# Mutating a minibinder against a Campylobacterota PH domain-containing protein

The target is a PH domain-containing protein from Campylobacterota, or possibly one domain of it.

Target sequence: MKSWIDAFTVAVVEANASAIGTLISTMPEFETKEERIHARALIEEALHLMENEKSKTWETMQKIKQTRTFLTGSLNQNNCEYRG

Starting binder sequence: SSKAKKKKLMKREKKKIRKKLAKYPGLSPLEKQLLKNSVVLEMPLPDPNDPNFEEQAEETEEEADKMAEEKAKKLQ

Folding the sequences together gives this model.
């Protein structure tokens, strides 16, 4: 079996959140400082991926809310415009 | 042995960091686990054979708490 670091690298490269979660739960204690630094860098990259996904999700939800408001507001505006 | 003392300290710090991160509701469970392990990997480990071991362990716990809070704020 390849090292934990190799497996986690693949999970990060593939942006596989499920694999990242499984691997982070089973992280071993590294004996060398080089391994600790490498693992830290990978974890920070994984955090960056999660933040990017939240930003994309937030933008998508804002677009959905704008679409709902446009459709709902257009119906209300048409009624209000003719009456007001 | 010194390896066993380091493992016990790391378990204790992981529990404290997990409790600290729980108060940041904007973080997903995955983000909390990633932050916990990132802070654990940044900690300098005190040397159990050093006569100042208890003082080093206290400083390490304080640093870990501070690092966990700072990282959680950056992600919020």
């Amino acid at each position: 079996m390849k090292s934990w670091i190799d497996a986690f690298t693949v999970a990060v490269v593939e942006a596989n959140a499920s694999a990242i979660g499984t691997l982070i739960s089973t992280m071993p204690e590294f004996e060398t400082k080089e391994e600790r630094i490498h693992a830290r860098a990978l974890i920070e990259e994984a955090l960056h991926l999660m933040e990017n996904e939240k930003s994309k999700t937030w933008e998508t939800m804002q677009k959905i809310k704008q679409t709902r408001t446009f459709l709902t507001g257009s119906l209300n505006q048409n009624n209000c415009e003719y009456r007001g | 042995s010194s390896k066993a003392k380091k493992k016990k300290l790391m378990k204790r710090e992981k529990k404290k960091i997990r409790k600290k991160l729980a108060k940041y509701p904007g973080l997903s469970p995955l983000e909390k686990q990633l932050l916990k392990n990132s802070v654990v990997l940044e900690m300098p480990l005190p040397d159990p054979n050093d006569p100042n071991f208890e003082e080093q362990a206290e400083e390490t716990e304080e640093e870990a708490d501070k690092m966990a809070e700072e990282k959680a704020k950056k992600l919020q």

All structures and effects on binding described here are computed, not measured.

1. What happens with glutamine in place of the binder's Met43? Result: a large predicted loss against the starting design. This loop residue hydrogen-bonds through its backbone to target Arg36, and the candidate has no reliable modelled pose. Glutamine could make the same backbone bond, so that contact does not explain the loss.

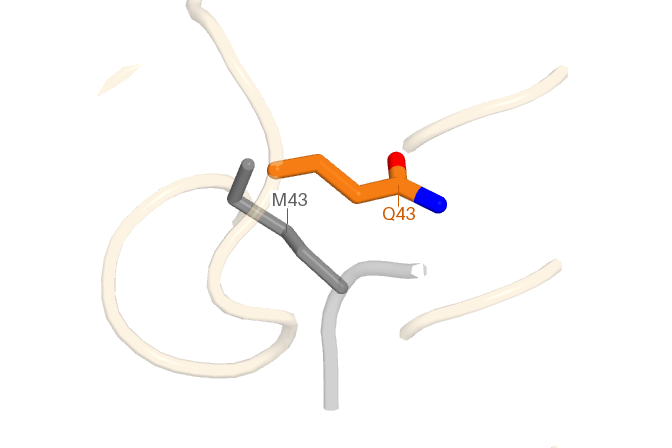
Glutamine (orange) in place of Met43 (gray), overlaid on the earlier pose, with no target residue (blue in other close-ups) near enough to draw. Only one of the repeated predictions is pictured each time, with dashes for its possible hydrogen bonds; some don't hold up in repeat predictions, and the text doesn't count them.

2. How does the binder fare with glutamate in place of Leu45, leucine in place of Glu61 and valine in place of Ala68? Result: the combination is predicted to be strongly deleterious. Leu45 only grazes target Arg36, and the other two make no lasting contact, yet the candidate cannot be placed with confidence. The binder's own fold may suffer, though no single mutation can be blamed.

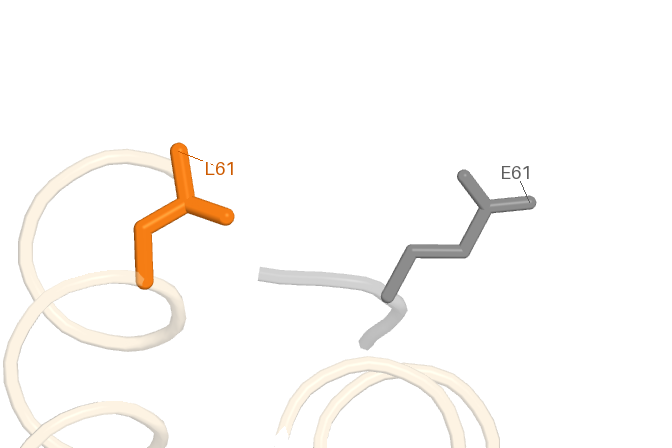
Leucine in place of Glu61, overlaid on the earlier pose, with no target residue nearby.

3. What does leucine in place of the binder's Glu31 do? Result: the candidate is predicted to bind far more weakly. Glu31, in helix 2, rests against target Met50 and forms a salt bridge with target Lys54. With leucine, no dependable pose emerges, which suggests that hydrophobic contact cannot replace the charge pair.

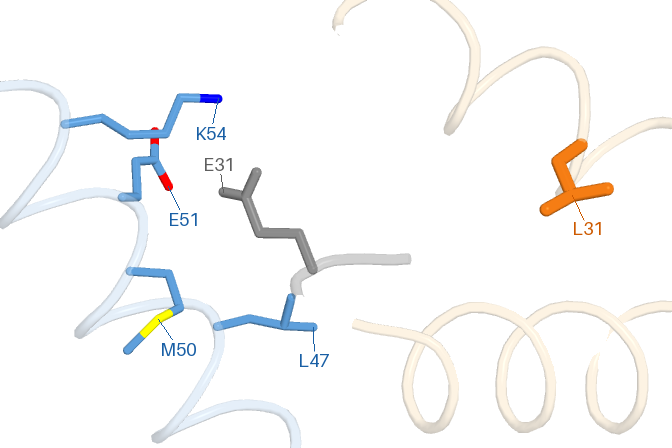
Leucine in place of Glu31, overlaid on the earlier pose beside target Leu47, Met50, Glu51 and Lys54.

4. What if the binder has arginine in place of Lys6, leucine in place of Met10 and leucine in place of Ser38? Result: a large predicted gain, and this candidate becomes the current lead with all three mutations. In helix 2, Ser38 touches only target Ile43, whereas leucine also reaches Arg40 and Glu44, plausibly covering the nonpolar stems of their side chains. In helix 1, Leu10 settles against target Glu29, which methionine only brushes, while Arg6 makes no stable contact. Better packing may outweigh the accompanying loss of the salt bridge between binder Glu42 and target Arg40, but the credit cannot be divided among the mutations.

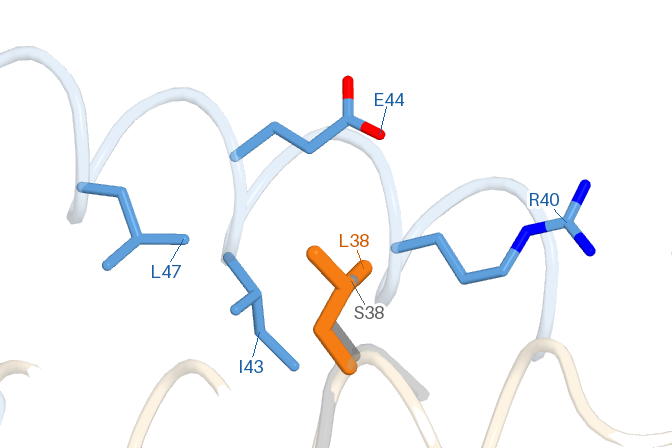
Leucine in place of Ser38, with target Arg40, Ile43, Glu44 and Leu47.

5. What follows from valine in place of Leu30, proline in place of Leu35 and alanine in place of Leu38, all in the binder's helix 2? Result: the predicted effect is strongly negative. In the current lead, Leu30 meets target Ala17, Ile20 and Met50, Leu35 meets target Leu47, and Leu38 covers the patch around target Ile43. The candidate has no convincing pose. Smaller side chains probably give up packing, and proline may disrupt the helix.

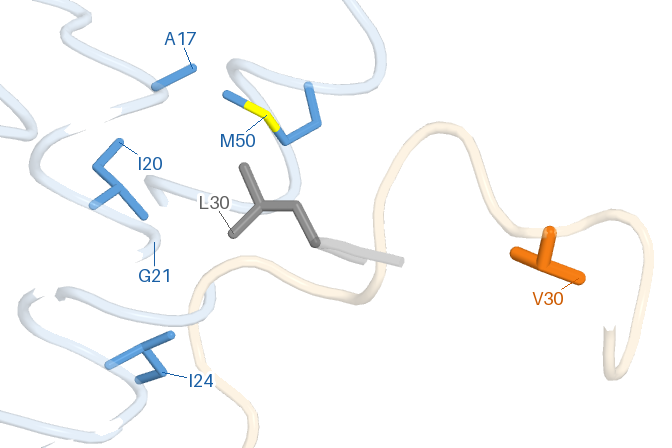
Valine in place of Leu30, overlaid on the earlier pose near target Ala17, Ile20 and Met50.

6. What about valine in place of the binder's Gln33, with alanine in place of both Leu34 and Leu41? Result: this set is predicted to be very harmful. In the current lead, Gln33 touches target Ile24, Leu34 lies among target Ile24, Ile43, Ala46 and Leu47, and Leu41 fits against target Met27, Phe30, Arg36, Ala39 and Arg40. The candidate sits differently: Val33 has no steady partner, Ala34 keeps only Leu47, and the Ala41 backbone hydrogen-bonds to target Lys54. Shrinking two hydrophobic anchors may be what lets the binder move.

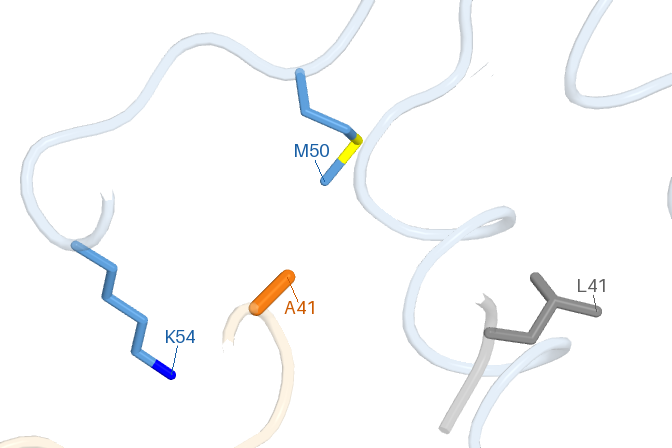
Alanine in place of Leu41, with the old binder overlaid on the new pose near target Met50 and Lys54.

7. What is the effect of arginine in place of the binder's Lys8? Result: it is predicted to be neutral and is not kept. Neither side chain engages the target steadily from this helix 1 position, and the positive charge is preserved.

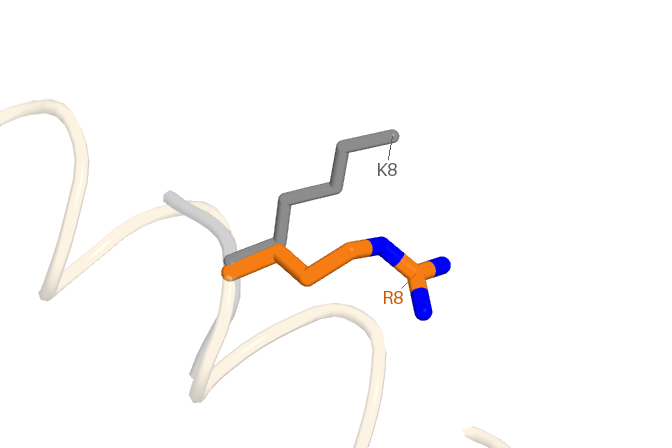
Arginine in place of Lys8, with no target residue close enough to show.

8. How does isoleucine in place of the binder's Leu41 compare? Result: a large predicted loss. Leucine fills the site by target Met27 and Phe30, and its backbone hydrogen-bonds to target Arg36, while the isoleucine candidate cannot be positioned reliably. The two residues are the same size, so shape probably matters: isoleucine branches nearer the backbone and suits helices less well.

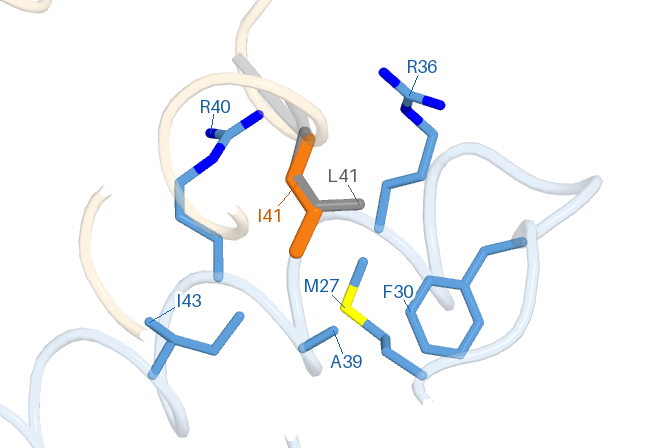
Isoleucine in place of Leu41, with target Met27, Phe30, Arg36, Ala39, Arg40 and Ile43.

9. What if the binder takes alanine in place of Gly26 and aspartate in place of both Leu38 and Val40? Result: it is predicted to bind much more weakly. In the current lead, the loop backbone at Gly26 hydrogen-bonds to target Lys54, and Val40 skims target Arg36. The candidate's placement is uncertain. Aspartate at 38 would trade leucine's packing for a negative charge beside target Glu44, one possible cause among the three changes.

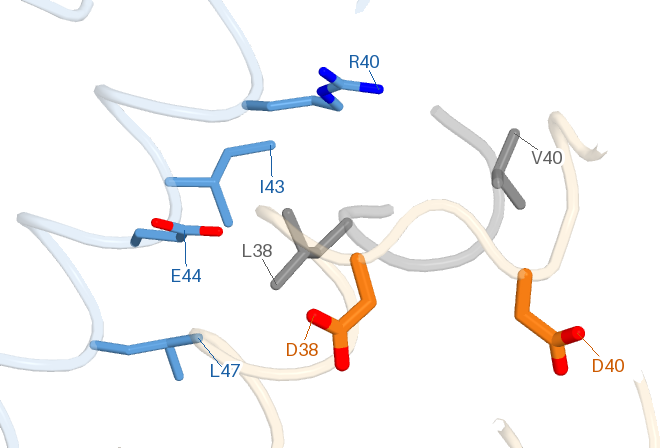
Aspartate in place of Leu38 and Val40, overlaid on the earlier pose near target Arg40, Ile43, Glu44 and Leu47.

10. What does phenylalanine in place of the binder's Leu9 do? Result: it is predicted to be beneficial and joins the current lead. Neither residue at this helix 1 position holds a contact with the target, so the interface offers no explanation. The ring might improve packing within the binder.

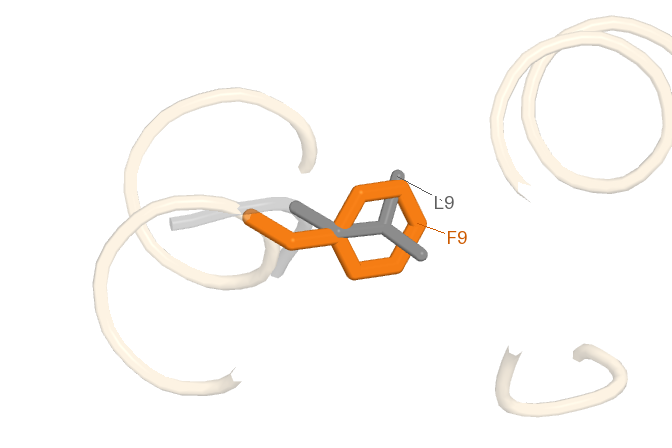
Phenylalanine in place of Leu9, with no target residue in range.

11. What happens with methionine in place of the binder's Gln33? Result: the mutation is predicted to be harmless, but brings no advantage and is not retained. Methionine keeps glutamine's contact with target Ile24 and adds Ser25. The position seems to accept a long side chain, polar or not.

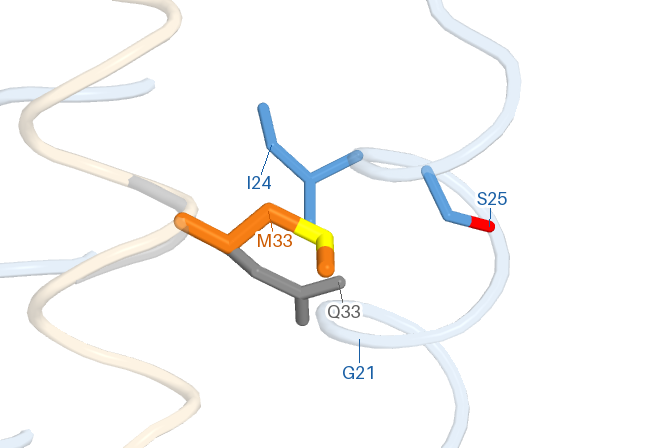
Methionine in place of Gln33, with target Gly21, Ile24 and Ser25.

12. How does the binder fare with lysine in place of Leu10, valine in place of Asn37 and aspartate in place of Glu42? Result: the predicted effect is negative. Lys10 exchanges packing on target Glu29 for a salt bridge, and Asp42 adds one with target Arg40. Binder Leu30 and Leu34 also pick up target Ala17 and Ile20, respectively. However, Val37, though still against target Ile24 and Met27, loses asparagine's hydrogen bond to the Ile24 backbone, and binder Leu41 loses target Phe30. These losses may count for more than the new contacts.

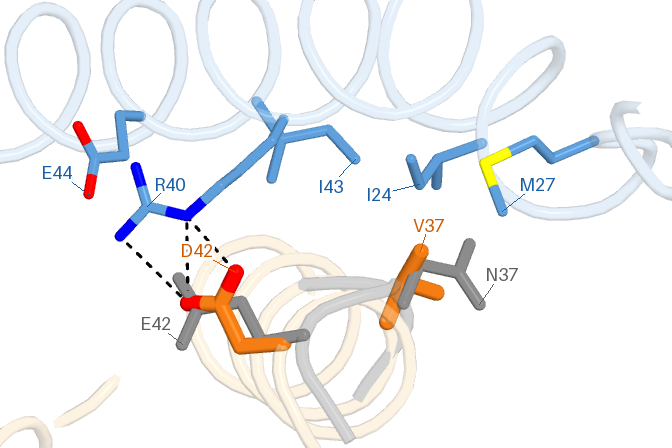
Valine in place of Asn37 and aspartate in place of Glu42, with target Ile24, Met27, Arg40, Ile43 and Glu44.

13. What about isoleucine in place of the binder's Glu61? Result: it is predicted to be strongly deleterious. Glu61, in helix 3, has no persistent target contact, yet the candidate lacks a trustworthy pose. The contacts do not explain this, but candidate 2 also has a hydrophobic residue here, so the binder's own structure may depend on the glutamate.

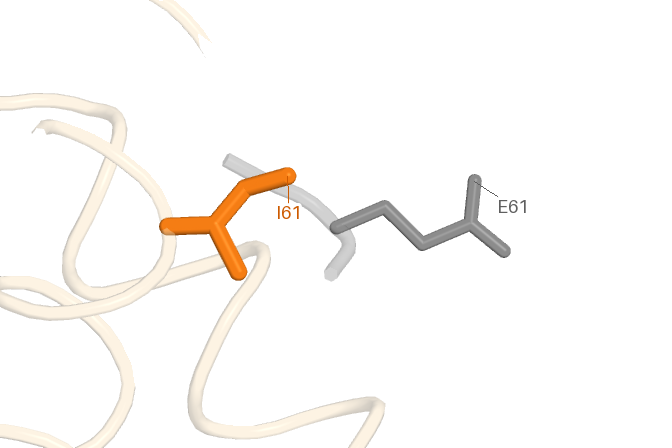
Isoleucine in place of Glu61, overlaid on the earlier pose, with no target residue nearby.

14. What if the binder carries leucine in place of Arg6, phenylalanine in place of Leu30 and leucine in place of Glu31? Result: a large predicted loss. In the current lead, Arg6 has no steady target partner, Leu30 lies against target Ile20 and Met50, and Glu31 touches target Leu47 and Met50 while pairing with Lys54. No clear pose remains. Judging from candidate 3, replacing Glu31 could be enough, so the effect of phenylalanine is unresolved.

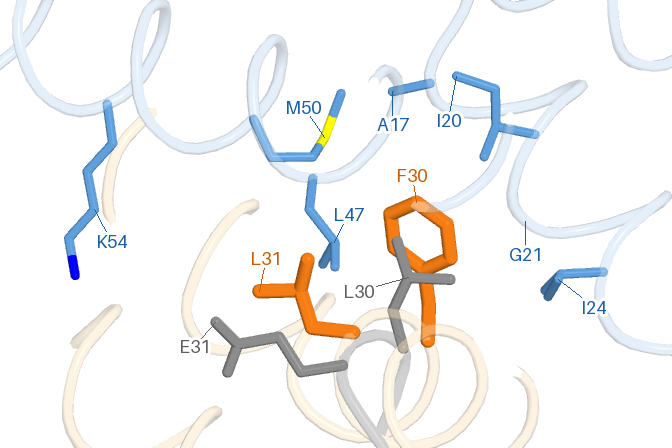
Phenylalanine in place of Leu30 and leucine in place of Glu31, near target Ile20, Leu47, Met50 and Lys54.

15. What is the effect of methionine in place of the binder's Lys20? Result: essentially no predicted change, and the current lead stays. Neither residue makes lasting contact with the target from helix 1, so this charge appears dispensable.

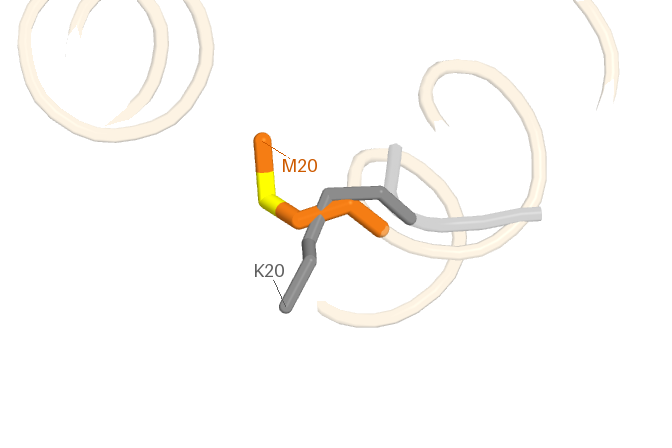
Methionine in place of Lys20, with no target residue close enough to show.

16. What follows from aspartate in place of Glu31, valine in place of Leu35 and methionine in place of Leu41 in the binder? Result: the candidate is predicted to bind far more weakly. Asp31 keeps the salt bridge to target Lys54 but no longer reaches Leu47 or Met50, while Val35 still touches target Leu47. Met41 gains a backbone hydrogen bond to target Arg36 but loses Ala39, and binder Leu10 parts from target Glu29. Thinner packing at several sites is a likely cause, even though each mutation preserves the residue's general chemistry.

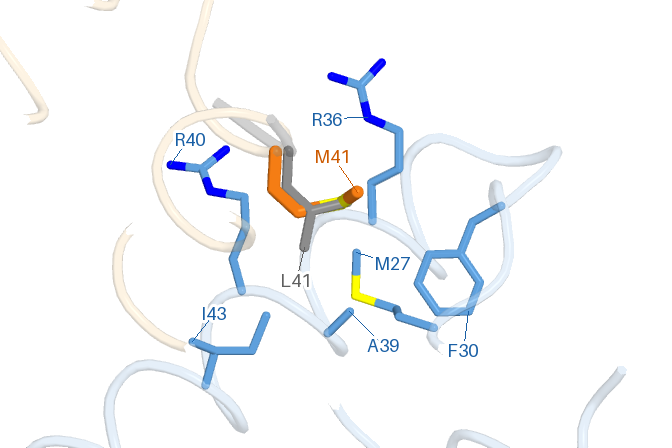
Methionine in place of Leu41, with target Met27, Phe30, Arg36, Ala39, Arg40 and Ile43.

The best design overall is candidate 10, which carries Arg6, Phe9, Leu10 and Leu38 and is predicted to bind far more tightly than the starting design.

Final binder sequence: SSKAKRKKFLKREKKKIRKKLAKYPGLSPLEKQLLKNLVVLEMPLPDPNDPNFEEQAEETEEEADKMAEEKAKKLQ

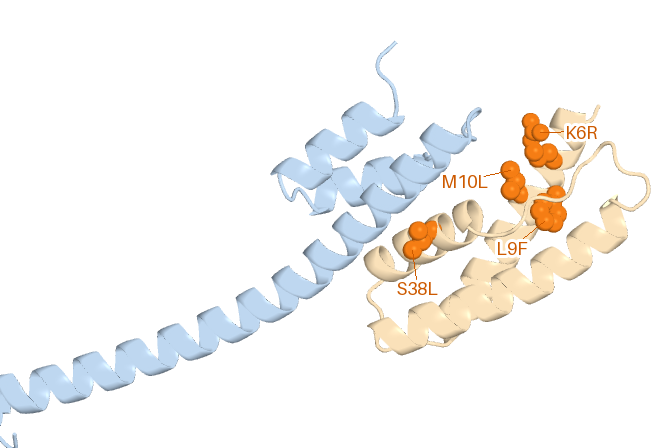
The whole final complex, with the target pale blue, the binder pale orange and the side chains that differ from the start as orange spheres.

What does this target want from a binder? The predictions favor a helix that lays leucines along the hydrophobic surface formed by target Ile20, Ile24, Met27, Phe30, Ile43, Leu47 and Met50. Binder positions 30, 34, 35, 38 and 41 supply them. The evidence is clearest at 41, where even isoleucine brings a large predicted loss; the others change only in combinations. Leu38 and Leu10 both add contacts in the candidate with the large predicted gain.

Among the binder's polar residues, the predictions favor glutamate at 31, which both packs and pairs with target Lys54, and probably asparagine at 37, which hydrogen-bonds to the backbone of target Ile24. Binder position 33 accepts glutamine or methionine. Without steady target contact, phenylalanine at 9 and glutamate at 61 are still favored, while 8 and 20 tolerate the mutations tried.

The predictions argue against shrinking or reshaping the leucine anchors, removing the charge at 31 or making 61 hydrophobic and, less directly, against proline in the binding helix or an acidic residue at 38. Extra salt bridges do not guarantee a predicted gain, and close packing appears to matter more.